The target is OmpK, an outer membrane protein from Vibrio.

Target sequence: SKIFMKFAPRMSLDALTGKDLSFGPVQELYIASLIEWDGANGGVNNQKIGLGSDVMVPWLGKIGVNLYATYLGNDKEWNGYHFATNWFKPFYFFENGSFISYQGYIDYQFGMKDEFASSSTGGAMFNGIYWHSDRFAVGYGLK

Starting minibinder: MSLIALLAALAKLGIDADLDAYNEDGDLILKLAANKDDGKISIYVSSGDGIFHYNYNYDDDDDDDDDFDFFVFAF

Co-folded model of the target and the binder:
């Protein structure tokens, strides 16, 4: 069998420059990367690099917003872009410290050659409600 | 250097990072998530019966790291 791996580091631009680069609702900017590979053969399939951000949104709070360019390692060719955003909002706390959250993500890949992607885009989204304890989280979501 | 020590070192340099592993069906089986802002590495382990979560505090020696729930991988 094979295992798919993802590694998604983000380096703070405030940390790199020593300056506060926040503006408006944007709290922080990043150089962002996402590396994906098939663990069965150790091949690096996709290598992505771009810009990330933490953005304050009313009610939802801080969300992640990232935009990448994709390099196909097996084909040795740049192919397309990837927009990704994600959110996590605890919105109800019980007296014992457990809580309920709303969380989700949107992934949207575009500008890809036809042989590598669907005709319109490669998109996925998820949103769901989760119950959190110190040790568990259970939830229900819609894709 | 262990993966947790590496992620902690990166977070101290201002790099937060996720490391995820998925099975052939696309189900998450392991996630390590470092957050540079809270001094924690979140560890999620998934089995067919549930998702278990542990926070490891890499930046604070007075934390309750010892409350790691060993039942996280009982499934």
């Amino acid at each position: 069998s094979k295992i798919f791996m993802k590694f998604a580091p983000r380096m703070s631009l405030d940390a790199l420059t020593g300056k506060d680069l926040s503006f408006g609702p944007v709290q922080e900017l990043y150089i962002a990367s996402l590396i994906e590979w098939d663990g069965a053969n150790g091949g690096v399939n996709n290598q992505k690099i771009g810009l990330g951000s933490d953005v304050m949104v009313p009610w939802l709070g801080k969300i992640g917003v990232n935009l990448y360019a994709t390099y196909l390692g097996n084909d040795k060719e740049w192919n397309g872009y990837h927009f990704a955003t994600n959110w996590f909002k605890p919105f109800y706390f019980f007296e014992n410290g457990s809580f309920i959250s709303y969380q989700g993500y949107i992934d949207y890949q575009f500008g890809m050659k036809d042989e590598f992607a669907s005709s319109s885009t490669g998109g996925a989204m998820f949103n769901g409600i989760y119950w959190h304890s110190d040790r568990f989280a259970v939830g229900y979501g819609l894709k | 250097m262990s993966l947790i020590a590496l992620l902690a070192a990166l977070a101290k340099l201002g790099i937060d990072a996720d490391l995820d592993a998925y099975n052939e069906d696309g189900d998450l089986i392991l996630k390590l998530a470092a957050n540079k802002d809270d001094g924690k590495i979140s560890i999620y382990v998934s089995s067919g019966d549930g998702i278990f979560h542990y926070n490891y505090n890499y930046d604070d020696d007075d934390d309750d790291d010892d409350d790691f729930d060993f039942f996280v991988f009982a499934f």

The structures and binding effects that follow may be plausible, but all are predictions, not measurements.

If H53K is applied to the starting binder, predicted binding goes up. H53, on the binder's fourth strand, only grazes the target's R135. K53 hydrogen bonds to the target's H132, pairs its backbone with R135 and packs against F136, although the binder's I15 loses touch with R10. The longer, more flexible lysine probably helps this strand settle against the target. This variant becomes the working design.

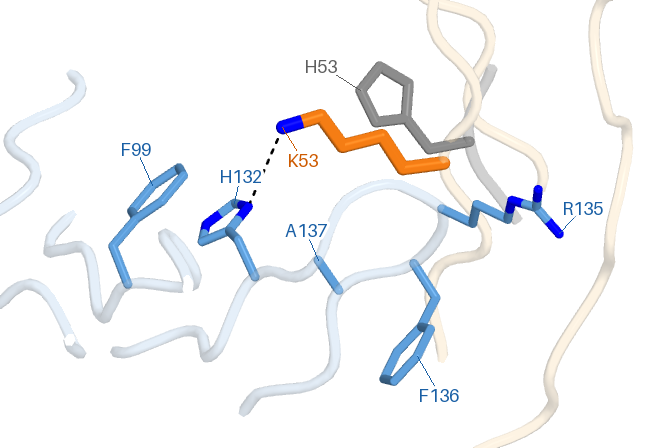
H53K beside the target's H132, R135 and F136, with the old side chain in gray, the new one in orange and target residues in blue. Here and below, any dashes link polar atoms that lie close in one sampled model; only those that persist from model to model count as bonds in the text.

By the model's reckoning, the Y54L variant binds about as well as the working design. Y54 has no steady contact with the target, and leucine merely brushes the target's R135. Elsewhere, the binder's E24 picks up packing against S1. The aromatic ring seems to contribute little at this stage, and the edit is not kept.

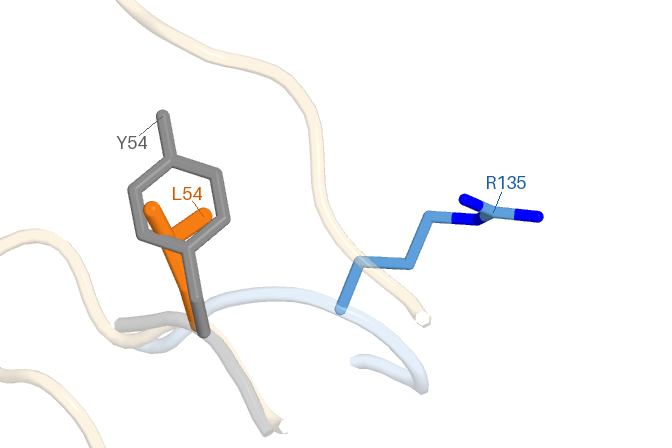
Y54L next to the target's R135.

F71L against the working design: predicted to be equivalent. F71 sits in a binder loop and packs on the target's F136, while the smaller leucine only skims R135, F136 and A137. The ring-to-ring contact is apparently dispensable, but giving it up gains nothing, so F71 stays.

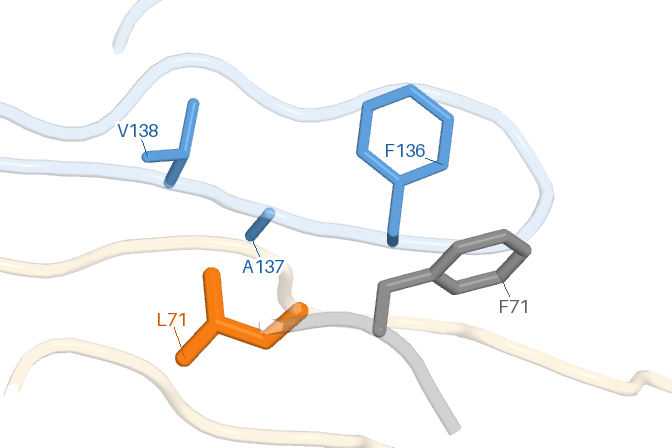
F71L near the target's F136, A137 and V138, with the old binder laid onto the new pose.

With K36L, binding is predicted to fall. From a binder loop, K36 packs against the target's S12 and Y30 and forms a salt bridge with E28. Leucine keeps some greasy bulk but has no charge to offer E28, and the variant cannot be placed on the target with confidence. The salt bridge may help fix the binder's position. K36 stays.

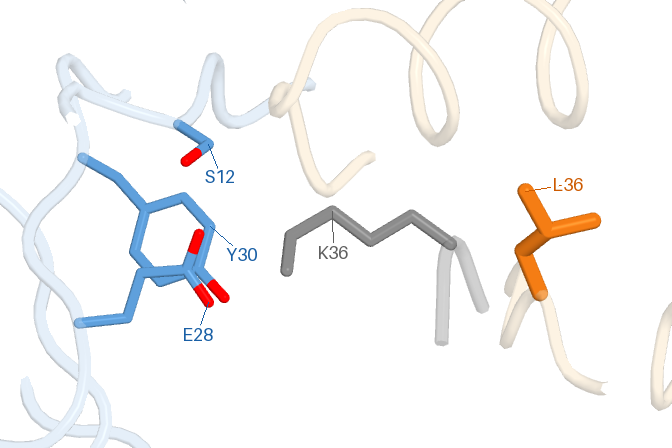
K36L near the target's S12, E28 and Y30, with the variant laid onto the earlier design's pose.

The model rates L10F about level with the working design. L10, in the binder's first helix, makes only glancing contact with the target's F7, and phenylalanine does the same. The larger side chain finds no extra packing, and the edit is set aside.

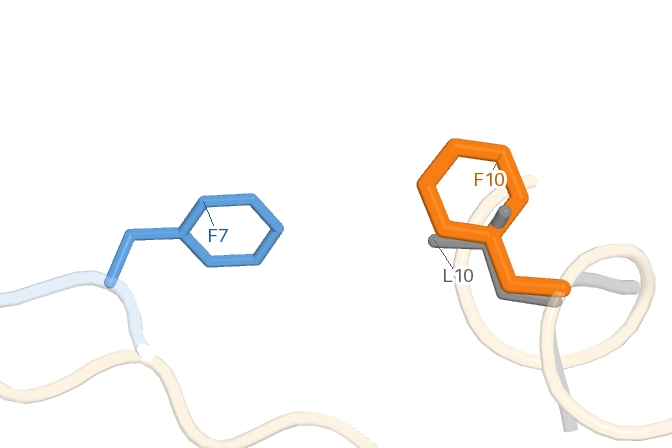
L10F beside the target's F7.

L7Y compared with the working design: weaker, as modelled. One helical turn from position 10, L7 also just brushes the target's F7. Tyrosine packs properly against it, but the binder's I15 loses its packing on the target's P9. The bulky ring may buy its contact at the expense of the binder's first strand, so a new contact is not necessarily a net gain. L7 remains.

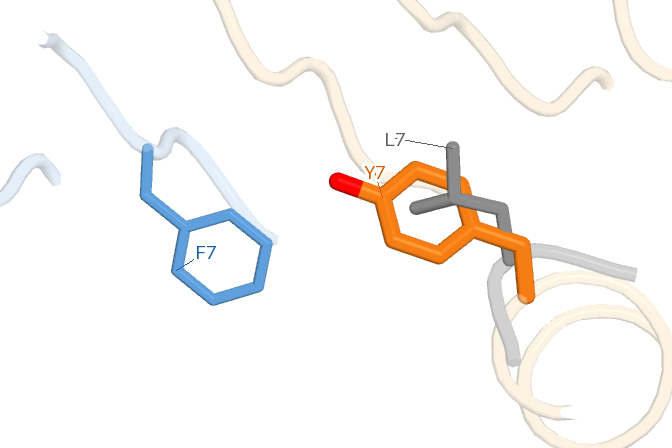
L7Y beside the target's F7.

Apply D37Y, and predicted binding goes down. The binder's loop residue D37 lies close to the target's E28, a pairing of like charges. Tyrosine replaces that with a hydrogen bond to E28, and the binder's L10 now packs on F7. However, the binder's G14 loses its backbone hydrogen bond to S12, and its D16 loses a salt bridge to R10. Those losses along the first strand probably outweigh the local relief, and the edit is dropped.

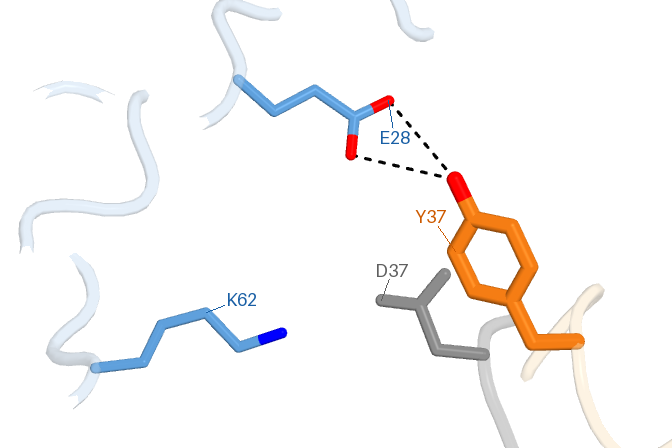
D37Y with the target's E28 and K62.

In the model, the D20H variant is a weaker binder than the working design. D20, on the binder's first strand, pairs its backbone with the target's K6, and histidine keeps that pairing, so the contacts do not explain the drop. Losing a negative charge near a lysine is one possible cause. D20 stays.

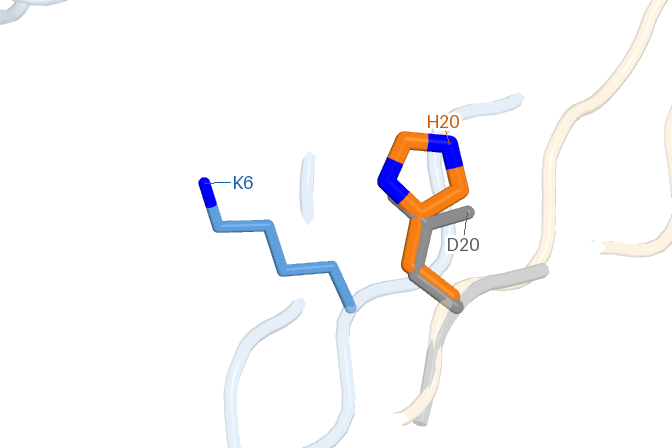
D20H opposite the target's K6.

D18V versus the working design: predicted to be stronger. Both aspartate and valine at this first-strand position form a backbone hydrogen bond with the target's A8, so no new contact accounts for the gain. Valine, branched at its beta carbon, favors strand geometry much more than aspartate does and may steady the pairing. D18V joins H53K in the working design.

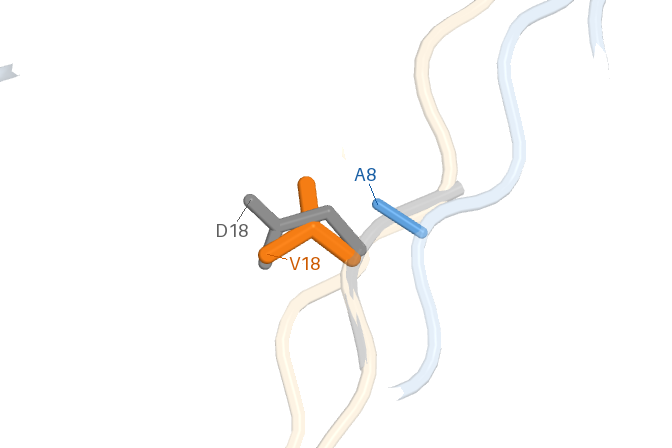
D18V opposite the target's A8.

If D20E is applied, binding is expected to stay flat. Glutamate preserves the backbone hydrogen bond to the target's K6. Farther away, the binder's F70 gains packing on F136, while its K53 loses contact with S133, R135 and F136. Taken with D20H, this suggests that negative charge matters more than side-chain length here, although no salt bridge to K6 appears. The edit is not carried forward.

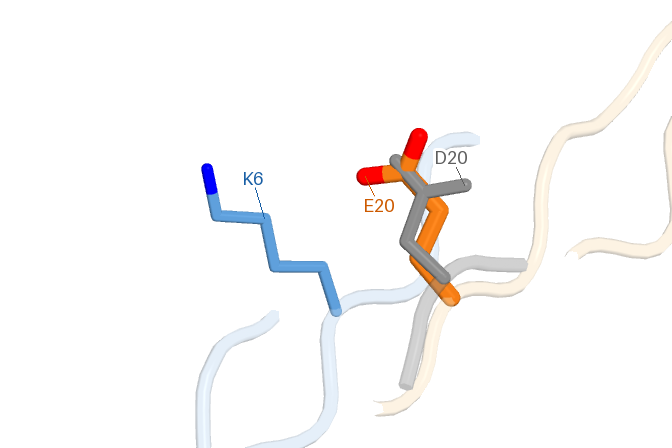
D20E opposite the target's K6.

By the model's estimate, the G50L variant binds more strongly than the working design. G50, on the fourth strand, has no side chain and barely reaches the target's F136, A137 and V138. Leucine packs against Y140, and the pose shifts. The binder's I29 gains packing on I3, and its D37 forms a salt bridge with K62 while also nearing the like-charged D54. In exchange, the binder gives up Y22's packing on K6, I51's backbone bond to A137 and K53's hydrogen bond to H132.

Hydrophobic packing on the tyrosine ring, along with a less floppy strand, plausibly drives the gain, though the rearrangement may share in it. G50L enters the working design.

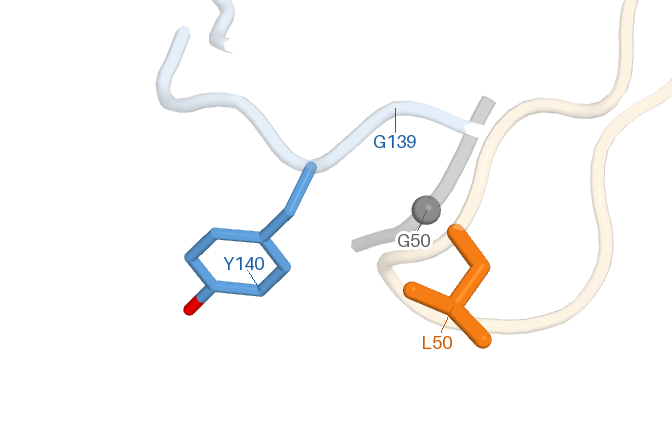
G50L with the target's G139 and Y140, the old binder laid onto the new pose.

F52S against the working design: predicted to be far weaker. F52, also on the fourth strand, packs against the target's V138, whereas small, polar serine makes no lasting contact. The pose moves, and although the binder's Y22 regains K6, its I29 leaves I3 and its K36 loses a hydrogen bond to Y30. Such distant effects suggest that the phenylalanine helps hold the whole arrangement in place. F52 stays.

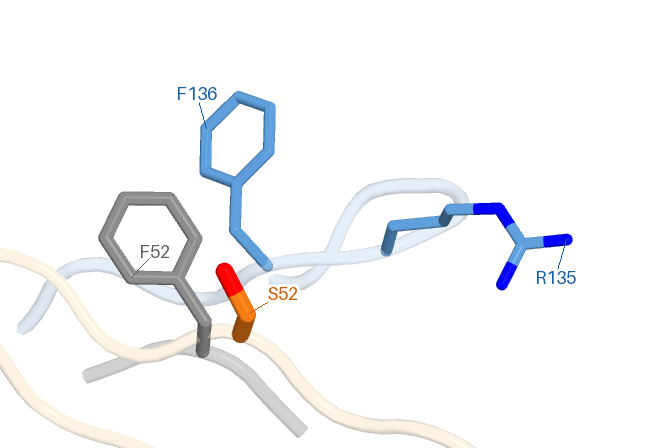
F52S near the target's R135 and F136, with the old binder laid onto the new pose.

With F75L, predicted binding holds about steady. F75, the binder's C-terminal residue, packs against the target's K6 and Y105, and its backbone hydrogen bonds to D107. Leucine keeps none of this. The binder's N55 also loses packing on R135, while its Y22 returns to K6. Y22 may partly compensate, or contacts from a flexible chain end may simply be worth little. The working design is unchanged.

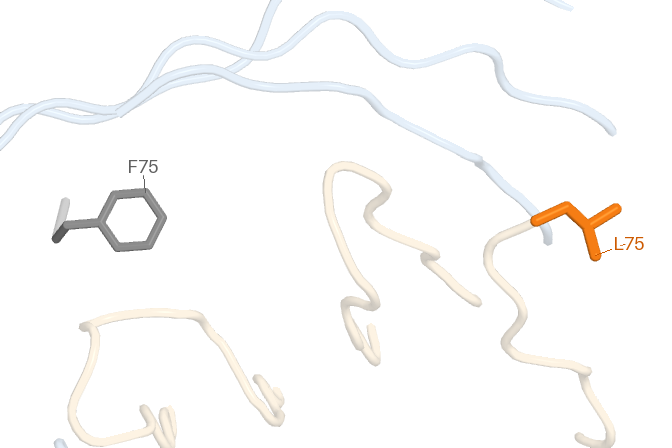
F75L, with the old binder laid onto the new pose and no target residue near enough to draw.

The model makes the I15Q variant a far weaker binder than the working design. I15, on the first strand, packs against the target's P9 and M11. With glutamine, no reliable pose emerges. A polar amide is a poor partner for those nonpolar side chains, and isoleucine also suits a strand better, so the edit probably removes an anchor. I15 is retained.

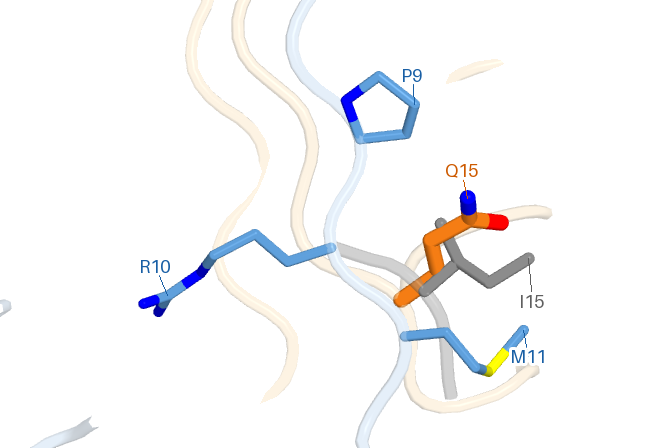
I15Q with the target's P9, R10 and M11.

D16N compared with the working design: weaker in the prediction. The binder's D16 holds the target's R10 through both a backbone hydrogen bond and a salt bridge. Asparagine, similar in shape but neutral, keeps only the backbone bond. The pose shifts too: the binder's Y22 regains K6, but its I29 parts from I3 and its K36 from Y30. So close a substitution points to the charge as the useful feature, and D16 stays.

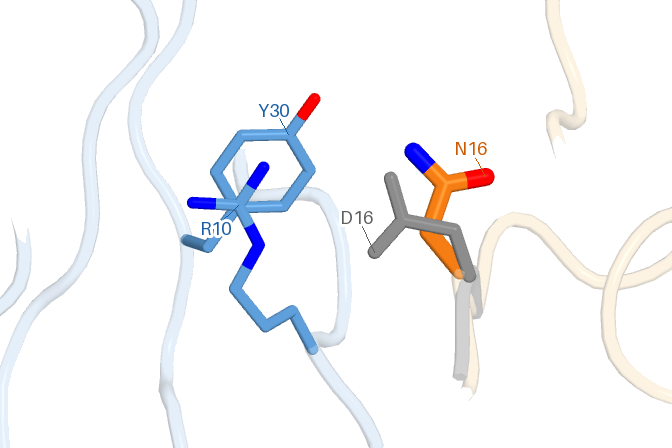
D16N with the target's R10 and Y30.

If A21I is applied, predicted binding drops sharply. A21, on the first strand, packs against the target's M5, and so does isoleucine, but the pose shifts. The binder's Y22 picks up K6 and its E24 pairs with the backbone of K2, while its I29 loses I3. These changes alone hardly explain so large a fall. The site may be too tight for a bulky, branched side chain, and the edit is discarded.

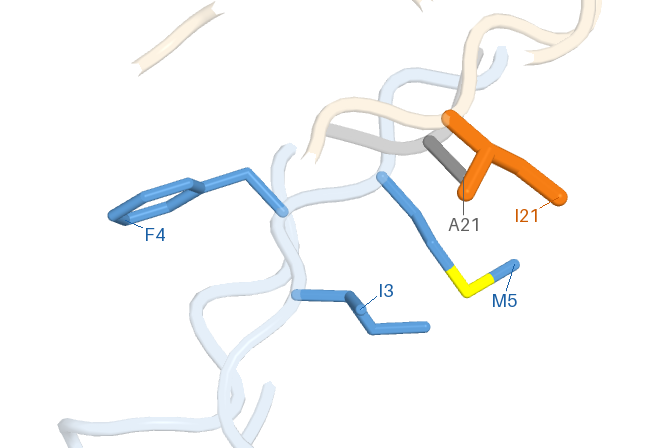
A21I with the target's I3, F4 and M5.

The best design overall carries H53K, D18V and G50L. It is predicted to bind far better than the starting binder, with a confidently modelled interface.

Final sequence: MSLIALLAALAKLGIDAVLDAYNEDGDLILKLAANKDDGKISIYVSSGDLIFKYNYNYDDDDDDDDDFDFFVFAF

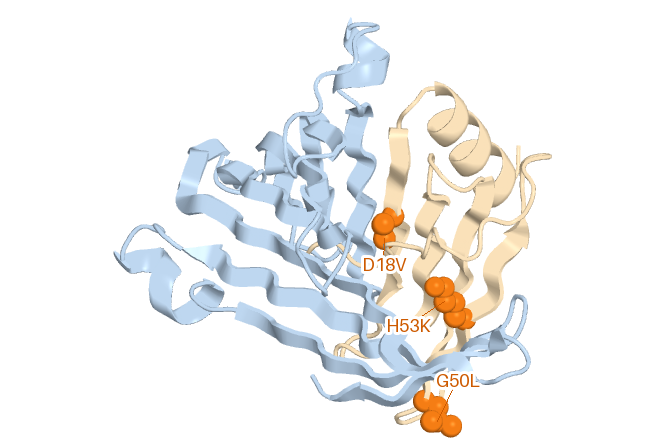
The final complex, with the target in pale blue, the binder in pale orange and the side chains that differ from the start as orange spheres.

The predictions favor a binder that pairs its backbone with two stretches of OmpK. Binder residues 14 to 22 run along the target from S12 to F4. Here the preference is for a hydrophobic side chain at 15 against P9 and M11, a negative charge at 16 facing R10, a strand-friendly valine at 18, an acid at 20 and a small alanine at 21 beside M5. The binder's fourth strand follows the target from R135 to Y140, favoring leucine at 50 against Y140, a large hydrophobic residue at 52 against V138, and lysine over histidine at 53. A positive charge at binder position 36 complements the target's E28.

The predictions argue against polar replacements at binder positions 15 and 52, removing the charges at 16, 20 or 36, and added bulk at 21. They also disfavor tyrosine at 7 or 37, where a local contact comes with losses along the first strand. Binder positions 10, 54, 71 and 75 tolerate the hydrophobic swaps tried but show no predicted gain from them.